# Editing a nanobody against adenosylmethionine decarboxylase

The target was adenosylmethionine decarboxylase from Pseudomonadota: MNGLHLIADLYGCRAASPVLIDCEHLETLCVEECRDAGLTPLGAYFYQFRDENGAPAGVTGTVVLAESHLAIHTWPETGDVTLDVYVCNFSRDNGDCARQVYARVIAALNPSERVEHEVTRGRLPVEA

The starting nanobody, numbered sequentially along its chain, was: QVQLQESGGGLVQAGGSLRLSCAASGITISDAALAWYRQTPGKQRERIAGISVMGLTRYVDSVKGRFTISRDDAKNTMYLQMNSLIPEDTAVYYCNLSTYRSRRYLEFWGRGTQVTVSS

The predicted pose of the binder on its target:
Amino acid sequence: MNGLHLIADLYGCRAASPVLIDCEHLETLCVEECRDAGLTPLGAYFYQFRDENGAPAGVTGTVVLAESHLAIHTWPETGDVTLDVYVCNFSRDNGDCARQVYARVIAALNPSERVEHEVTRGRLPVEA
Amino acid sequence: QVQLQESGGGLVQAGGSLRLSCAASGITISDAALAWYRQTPGKQRERIAGISVMGLTRYVDSVKGRFTISRDDAKNTMYLQMNSLIPEDTAVYYCNLSTYRSRRYLEFWGRGTQVTVSS
């Protein structure tokens, strides 16, 4: 059908909390922002990368939504983050929810620079 | 206003089992990240078991297969089932609850309960 896909490359992120490093903090941020926006998390998996000393180093994760998904990947050594938020068959309401999650997660990450894309996915039915 | 009350600690023989409980009031555990930490004298407090906000459980290798974290949302209580205990498990055990709201992390701790495993 038709989907809204919000995509960000974030640089120099200076979050006030350890969300770039710790998988529990990042999962909590992403899940709670989805809930606050009115999207419905069905599941999540956030993987904890570790350095050679066993210390937390970065995170990759996804939130499965009834509306589709959020995905995020962090590089705390550079402050780089990739974020995408996708809702399928979007309406004004769930599109607004997706934009809220996207904006609030980016705000919490506090990037110095960002490159963003917005993509409408899928195609409308053709008339016979 | 948020309180975490631990129970179930005590003295146990090696090879034995204990079940720790942590009752929460003033906050709903079903939406929170939950964890058990332990601390031995002279060491940093260590997270040993956790349940993420979406229910994924994680354990450190030293307790994996022996300890099980769980929650009962109806009783607003989390648990740590500790089996096959060894003297190295002797520590003060703390429950931990964390949440995110209004762009702010909130973290709550229990007072700790002593677990002593005799050889």
């Amino acid at each position: 059908m038709n989907g809204l896909h919000l995509i960000a490359d974030l640089y120099g992120c200076r979050a006030a909390s350890p969300v770039l490093i710790d998988c529990e903090h990042l999962e909590t941020l992403c899940v709670e922002e989805c809930r606050d926006a009115g999207l419905t998390p069905l599941g999540a998996y956030f993987y904890q990368f570790r350095d050679e000393n066993g210390a937390p180093a970065g995170v990759t994760g996804t939130v499965v939504l009834a509306e589709s998904h959020l995905a995020i990947h962090t590089w705390p050594e550079t402050g780089d983050v990739t974020l995408d938020v996708y809702v399928c068959n979007f309406s004004r309401d769930n599109g607004d929810c997706a934009r809220q999650v996207y904006a609030r997660v980016i705000a919490a990450l506090n990037p110095s620079e960002r490159v963003e894309h917005e993509v409408t996915r899928g195609r409308l039915p053709v008339e016979a | 206003q948020v309180q975490l009350q631990e129970s179930g600690g005590g003295l146990v023989q090696a090879g034995g089992s204990l079940r720790l409980s942590c009752a929460a009031s003033g906050i709903t555990i079903s939406d929170a990240a939950l964890a058990w930490y332990r601390q031995t004298p002279g060491k940093q407090r260590e997270r040993i078991a956790g349940i993420s906000v979406m229910g994924l459980t994680r354990y450190v290798d030293s307790v994996k297969g022996r300890f099980t974290i769980s929650r009962d949302d109806a009783k607003n209580t989390m648990y740590l089932q500790m089996n096959s205990l060894i003297p190295e498990d002797t520590a003060v055990y703390y429950c931990n609850l964390s949440t995110y709201r209004s762009r702010r992390y909130l973290e709550f701790w229990g007072r700790g309960t002593q677990v002593t495993v005799s050889s």

All structures and effects on binding described here came from computation, not from experiment.

## CDR2 against the target's helix and strand

The first variant changed binder Ser52 to Phe and Leu56 to Arg, and predicted affinity rose. Ser52 had hydrogen-bonded to target Glu27, whereas the phenyl ring lay against Cys23, Glu24 and Glu27 of that helix. Arg56 kept leucine's contact with target Tyr45 and bonded to the backbone of neighbouring Phe46, while binder Arg58 lost its own bond there. Broader coverage of the helix may explain the gain, though neither edit could be credited alone. The variant became the working design.

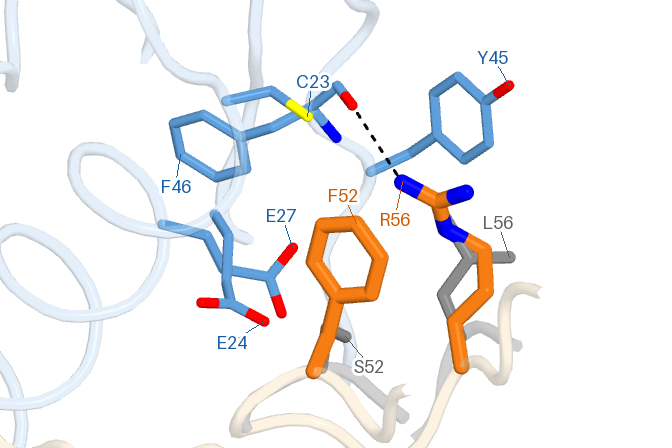
Ser52 to Phe and Leu56 to Arg, with old side chains gray, new ones orange, and target Cys23, Glu24, Glu27, Tyr45 and Phe46 blue. Only one of the repeated predictions is pictured each time, with dashes for its possible hydrogen bonds; the discussion ignores those that don't recur across predictions.

Changing binder Ile51 to Asn and Val53 to Tyr was predicted to be severely damaging. Ile51 had made no consistent target contact, while Val53 had rested on target Glu27, Thr28 and Val31. The variant could not be placed reliably, so its contacts were unknown. Tyrosine may have crowded the helix, or the polar asparagine may have unsettled the nanobody itself.

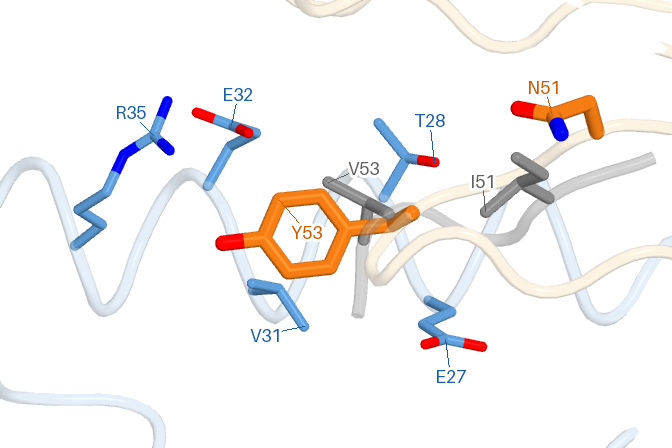
Ile51 to Asn and Val53 to Tyr, with target Glu27, Thr28 and Val31.

## The three CDRs along the helix

In the binder's CDR3, Tyr100 to Ser made predicted affinity fall sharply. The tyrosine had spread across target Thr28, Leu29, Glu32 and Glu33, and with serine no dependable complex emerged. Serine retains a hydroxyl, but probably lacked the reach and surface to cover this stretch of helix.

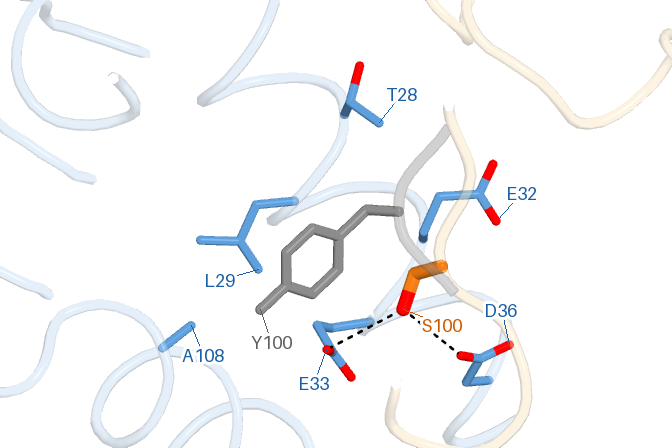
Tyr100 to Ser, beside target Thr28, Leu29, Glu32 and Glu33.

Pairing Asp31 to Gly in CDR1 with Met54 to Tyr in CDR2 was expected to hurt badly. Binder Asp31 had only grazed target Glu32 and Arg35. Met54 had nestled among target Glu27, Val31 and the stretch from Pro41 to Ala44, with its backbone hydrogen-bonded to Glu27. The variant's placement was uncertain. A rigid ring may not have fitted where flexible methionine did, although glycine could also have loosened CDR1.

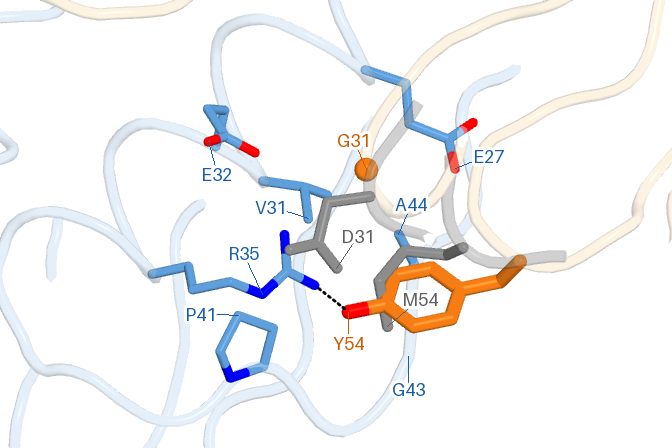
Asp31 to Gly and Met54 to Tyr, with target Glu27, Val31, Arg35, Pro41 and Ala44.

With binder Phe52 to Tyr and Met54 to Ala, predicted affinity fell steeply, and no convincing binding mode remained. One edit added a hydroxyl to the ring beside target Cys23, Glu24 and Glu27. The other removed most of the side chain lying between the target's helix and strand. An awkwardly buried polar group, an empty space or both could have been responsible.

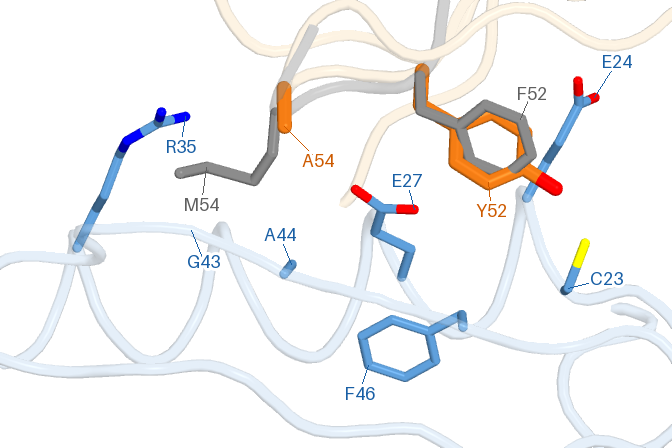
Phe52 to Tyr and Met54 to Ala, near target Cys23, Glu24, Glu27, Gly43 and Ala44.

Binder Phe52 to Val together with Val53 to Lys was predicted to be highly damaging. The original pair had covered the target helix from Cys23 to Val31, but their replacements yielded no trustworthy structure. Lysine might seem a natural partner for target Glu27. Any attraction may have been outweighed by the missing ring or by the cost of confining a long, charged side chain.

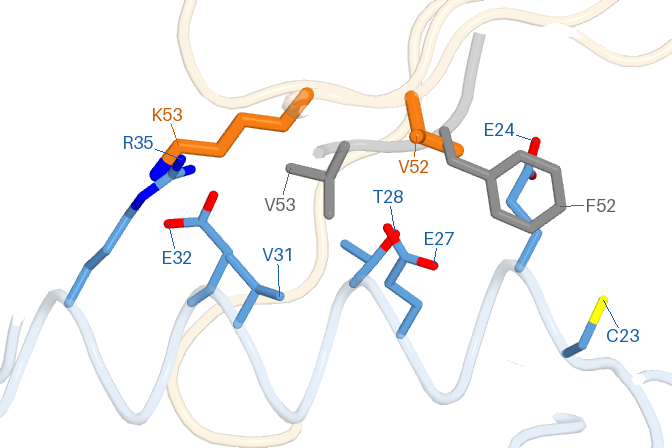
Phe52 to Val and Val53 to Lys, overlaid on the working design's pose, with target Cys23, Glu24, Glu27, Thr28 and Val31.

Next came binder Asp31 to His and Phe52 to Leu, a combination expected to hurt greatly. It altered both the faint contact with target Glu32 and Arg35 and the ring against target Cys23, Glu24 and Glu27. With no reliable complex to inspect, this variant alone could not show which mattered.

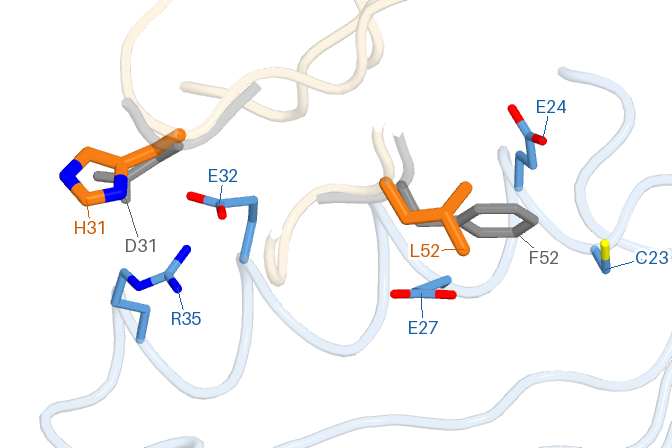
Asp31 to His and Phe52 to Leu, with target Cys23, Glu24, Glu27, Glu32 and Arg35.

Changing binder Val53 to Thr and Arg56 to Lys brought a large fall in predicted affinity and left the binding geometry unresolved. Threonine is shaped like valine, but may have put a hydroxyl against hydrophobic target Val31. Lysine keeps arginine's charge, but lacks its flat, hydrogen-bonding tip, and may have suited target Tyr45 and Phe46 less well. The two effects could not be separated.

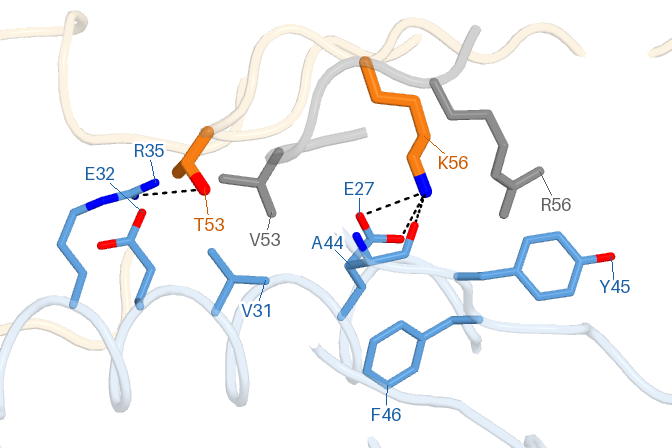
Val53 to Thr and Arg56 to Lys, near target Glu27, Val31, Tyr45 and Phe46.

On its own, binder Phe52 to Leu was predicted to be very damaging. The ring's contacts with target Cys23, Glu24 and Glu27 gave way to no clear arrangement, so this edit did not need Asp31 to His to cause a large loss. Because the starting design had accommodated serine here, a ring was not essential, and leucine's branched shape may simply have fitted poorly.

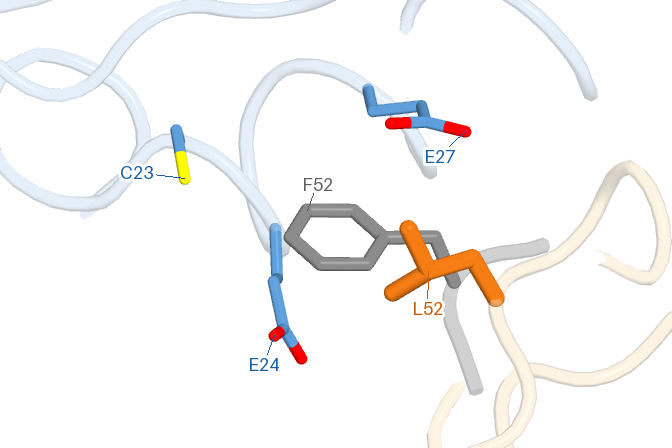
Phe52 to Leu, beside target Cys23, Glu24 and Glu27.

## CDR3 and its neighbours

Predicted affinity fell a long way with binder Tyr100 to Lys. Target Glu32 and Glu33 offered possible salt bridges, yet the variant had no well-defined position on the target. As with serine, the likely loss was the broad ring, which had also covered target Thr28 and Leu29.

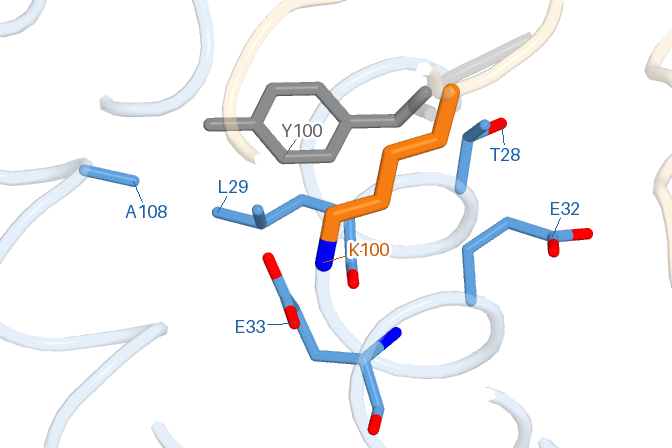
Tyr100 to Lys, superimposed on the working design's pose, with target Thr28, Leu29, Glu32 and Glu33.

Binder Tyr100 to His was expected to hurt substantially. This time the complex could be modelled: histidine still touched target Thr28 and Leu29 and made a backbone hydrogen bond to Glu32, but the packing against Glu32 and Glu33 was gone. A new salt bridge from binder Arg56 to target Glu27 did not compensate. The smaller, more polar ring apparently did only part of tyrosine's job.

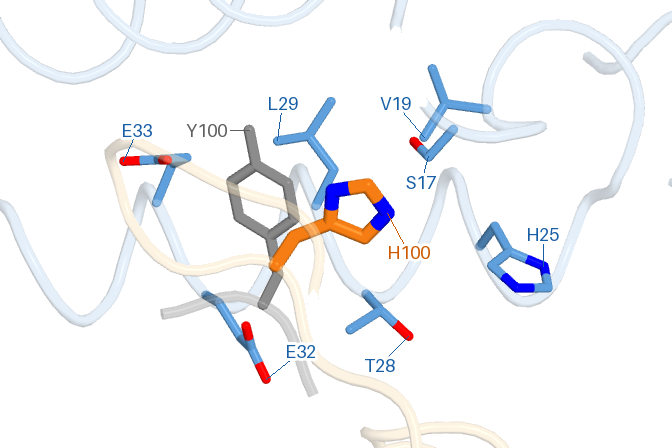
Tyr100 to His, near target Thr28, Leu29, Glu32 and Glu33.

Combining Ala33 to Asn in CDR1 with Tyr100 to His made predicted affinity fall far below that of the working design. Binder Ala33 had touched target Glu24, whereas asparagine met target Thr28. Histidine repeated its reduced footprint. Binder Thr99 and the backbone of Arg101 gained hydrogen bonds to target Glu32, but these added polar contacts did not rescue the variant.

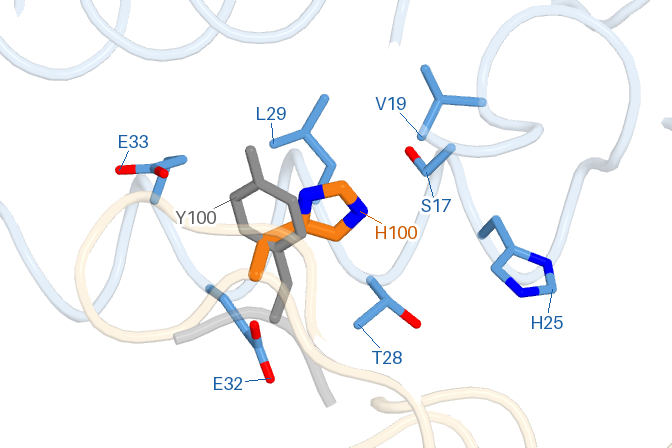
Tyr100 to His in the paired variant, with target His25, Thr28, Leu29, Glu32 and Glu33.

Further along CDR3, Tyr105 to Leu was predicted to be damaging. Tyrosine had lain against target Ser17 and His25 and hydrogen-bonded to the latter. Leucine kept both packing partners and added target Thr28, but its side chain could not form the bond. Hydrophobic bulk therefore seemed only a partial substitute.

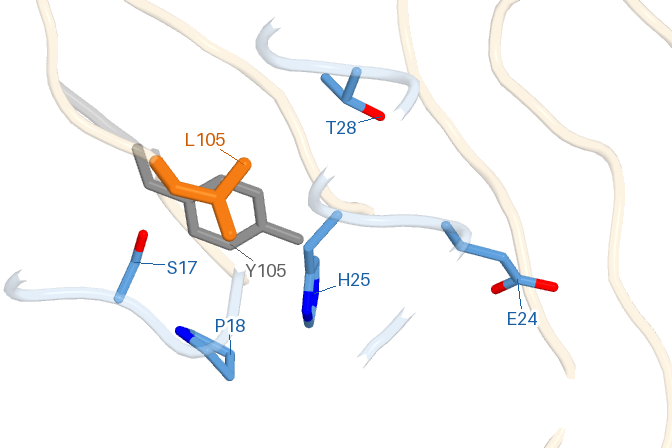
Tyr105 to Leu, beside target Ser17, His25 and Thr28.

## The strand edge and the start of the helix

In CDR2, Arg56 to Gln was predicted to be advantageous. Arginine had leaned on target Tyr45 and bonded to the Phe46 backbone, while glutamine merely brushed Ala44 and Tyr45. The benefit probably arose elsewhere: binder Arg58 recovered its hydrogen bond to target Phe46, and binder Tyr100 bonded to target Glu33, although binder Met54 lost its contacts with target Glu27. The two arginines may have been competing for the same piece of backbone. Gln56 joined Phe52 in the working design.

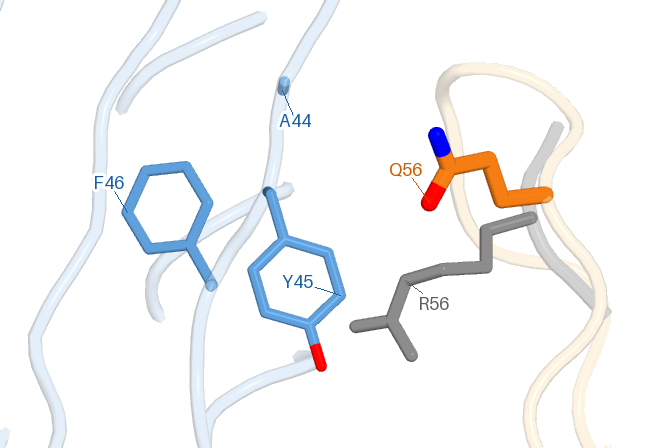
Arg56 to Gln, with target Ala44, Tyr45 and Phe46.

From that design, binder Tyr105 to Thr caused predicted affinity to fall heavily. Tyrosine had by now been contacting target Ser17, Val19, His25 and Thr28, with hydrogen bonds to the backbone of His25 and Leu29. Threonine produced no credible placement. It was probably too short either to fill the space, as leucine partly had, or to deliver its hydroxyl to the same partners.

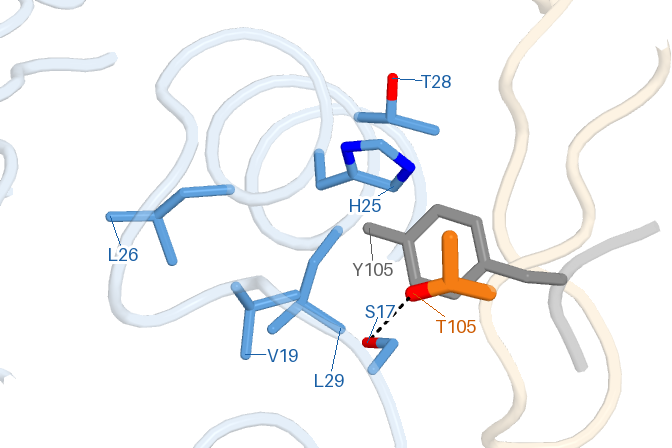
Tyr105 to Thr, among target Ser17, Val19, His25, Thr28 and Leu29.

Arg58 to Ser, in CDR2, was expected to hurt severely. Arginine had rested against target Tyr45 while bonding to the Phe46 backbone, and serine made no lasting contact. Binder Arg47, in the framework, also shifted its salt bridge from target Asp22 to Glu24. The result suggested that this position needed a long side chain to hold the strand.

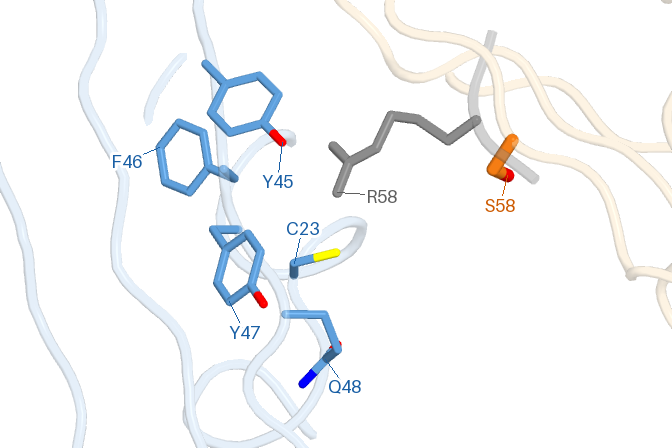
Arg58 to Ser, near target Cys23, Tyr45 and Phe46.

In CDR1, Ala33 to Lys was predicted to be strongly damaging. Alanine had sat against target Glu24, and the lysine variant could not be positioned with any certainty. Despite the complementary charge, there was probably too little room for so long a side chain.

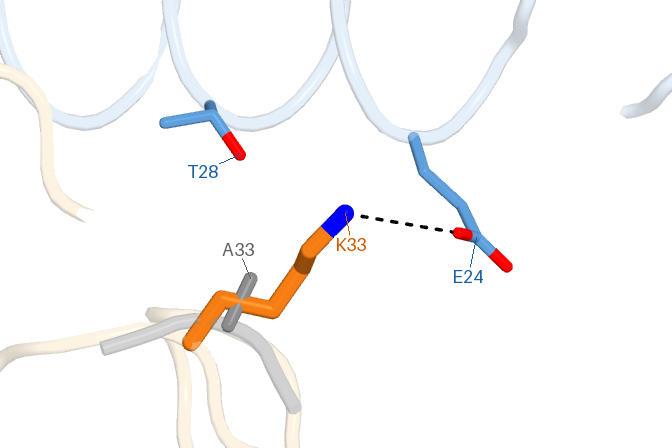
Ala33 to Lys, beside target Glu24 and Thr28.

## The whole interface

The best design carried Ser52 to Phe and Leu56 to Gln. Its interface was modelled with confidence, and its predicted affinity had risen far above that of the starting nanobody.

Its sequence was: QVQLQESGGGLVQAGGSLRLSCAASGITISDAALAWYRQTPGKQRERIAGIFVMGQTRYVDSVKGRFTISRDDAKNTMYLQMNSLIPEDTAVYYCNLSTYRSRRYLEFWGRGTQVTVSS

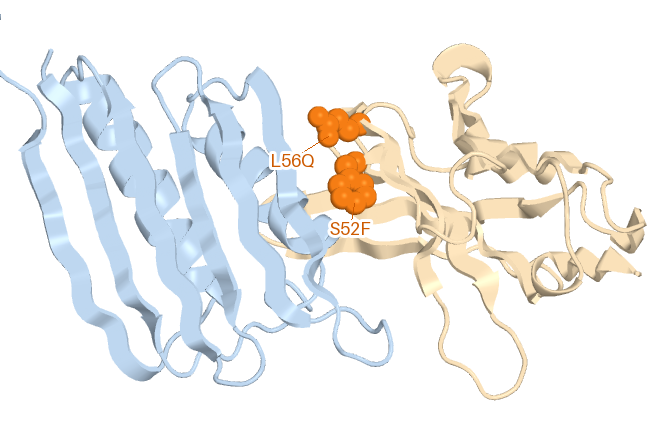
The final complex, with the target pale blue, the binder pale orange and the side chains that differ from the start as orange spheres.

The predictions favored a binder that covered the target's acidic helix with closely fitting, largely nonpolar side chains. In CDR2, that meant the flat ring of Phe52, with compact Val53 and flexible Met54 alongside, although those two were only ever changed together with another position. In CDR3, it meant tyrosines at 100 and 105, each supplying both broad packing and hydrogen bonding.

At the target's strand, the predictions favored the long reach of binder Arg58 to the backbone of target Phe46, with a neutral glutamine at binder position 56 preferred to a second arginine. Binder Arg47 and Arg101 added salt bridges to target Asp22 and Glu32 respectively, but neither was tested by an edit.

The edits to avoid, by these predictions, were those that replaced the binder's aromatic side chains at 52, 100 and 105, shortened Arg58, or swapped small Ala33 for a long residue. Nearby negative charge was a poor guide on its own: every variant that introduced a lysine facing the acidic helix was expected to bind far less well.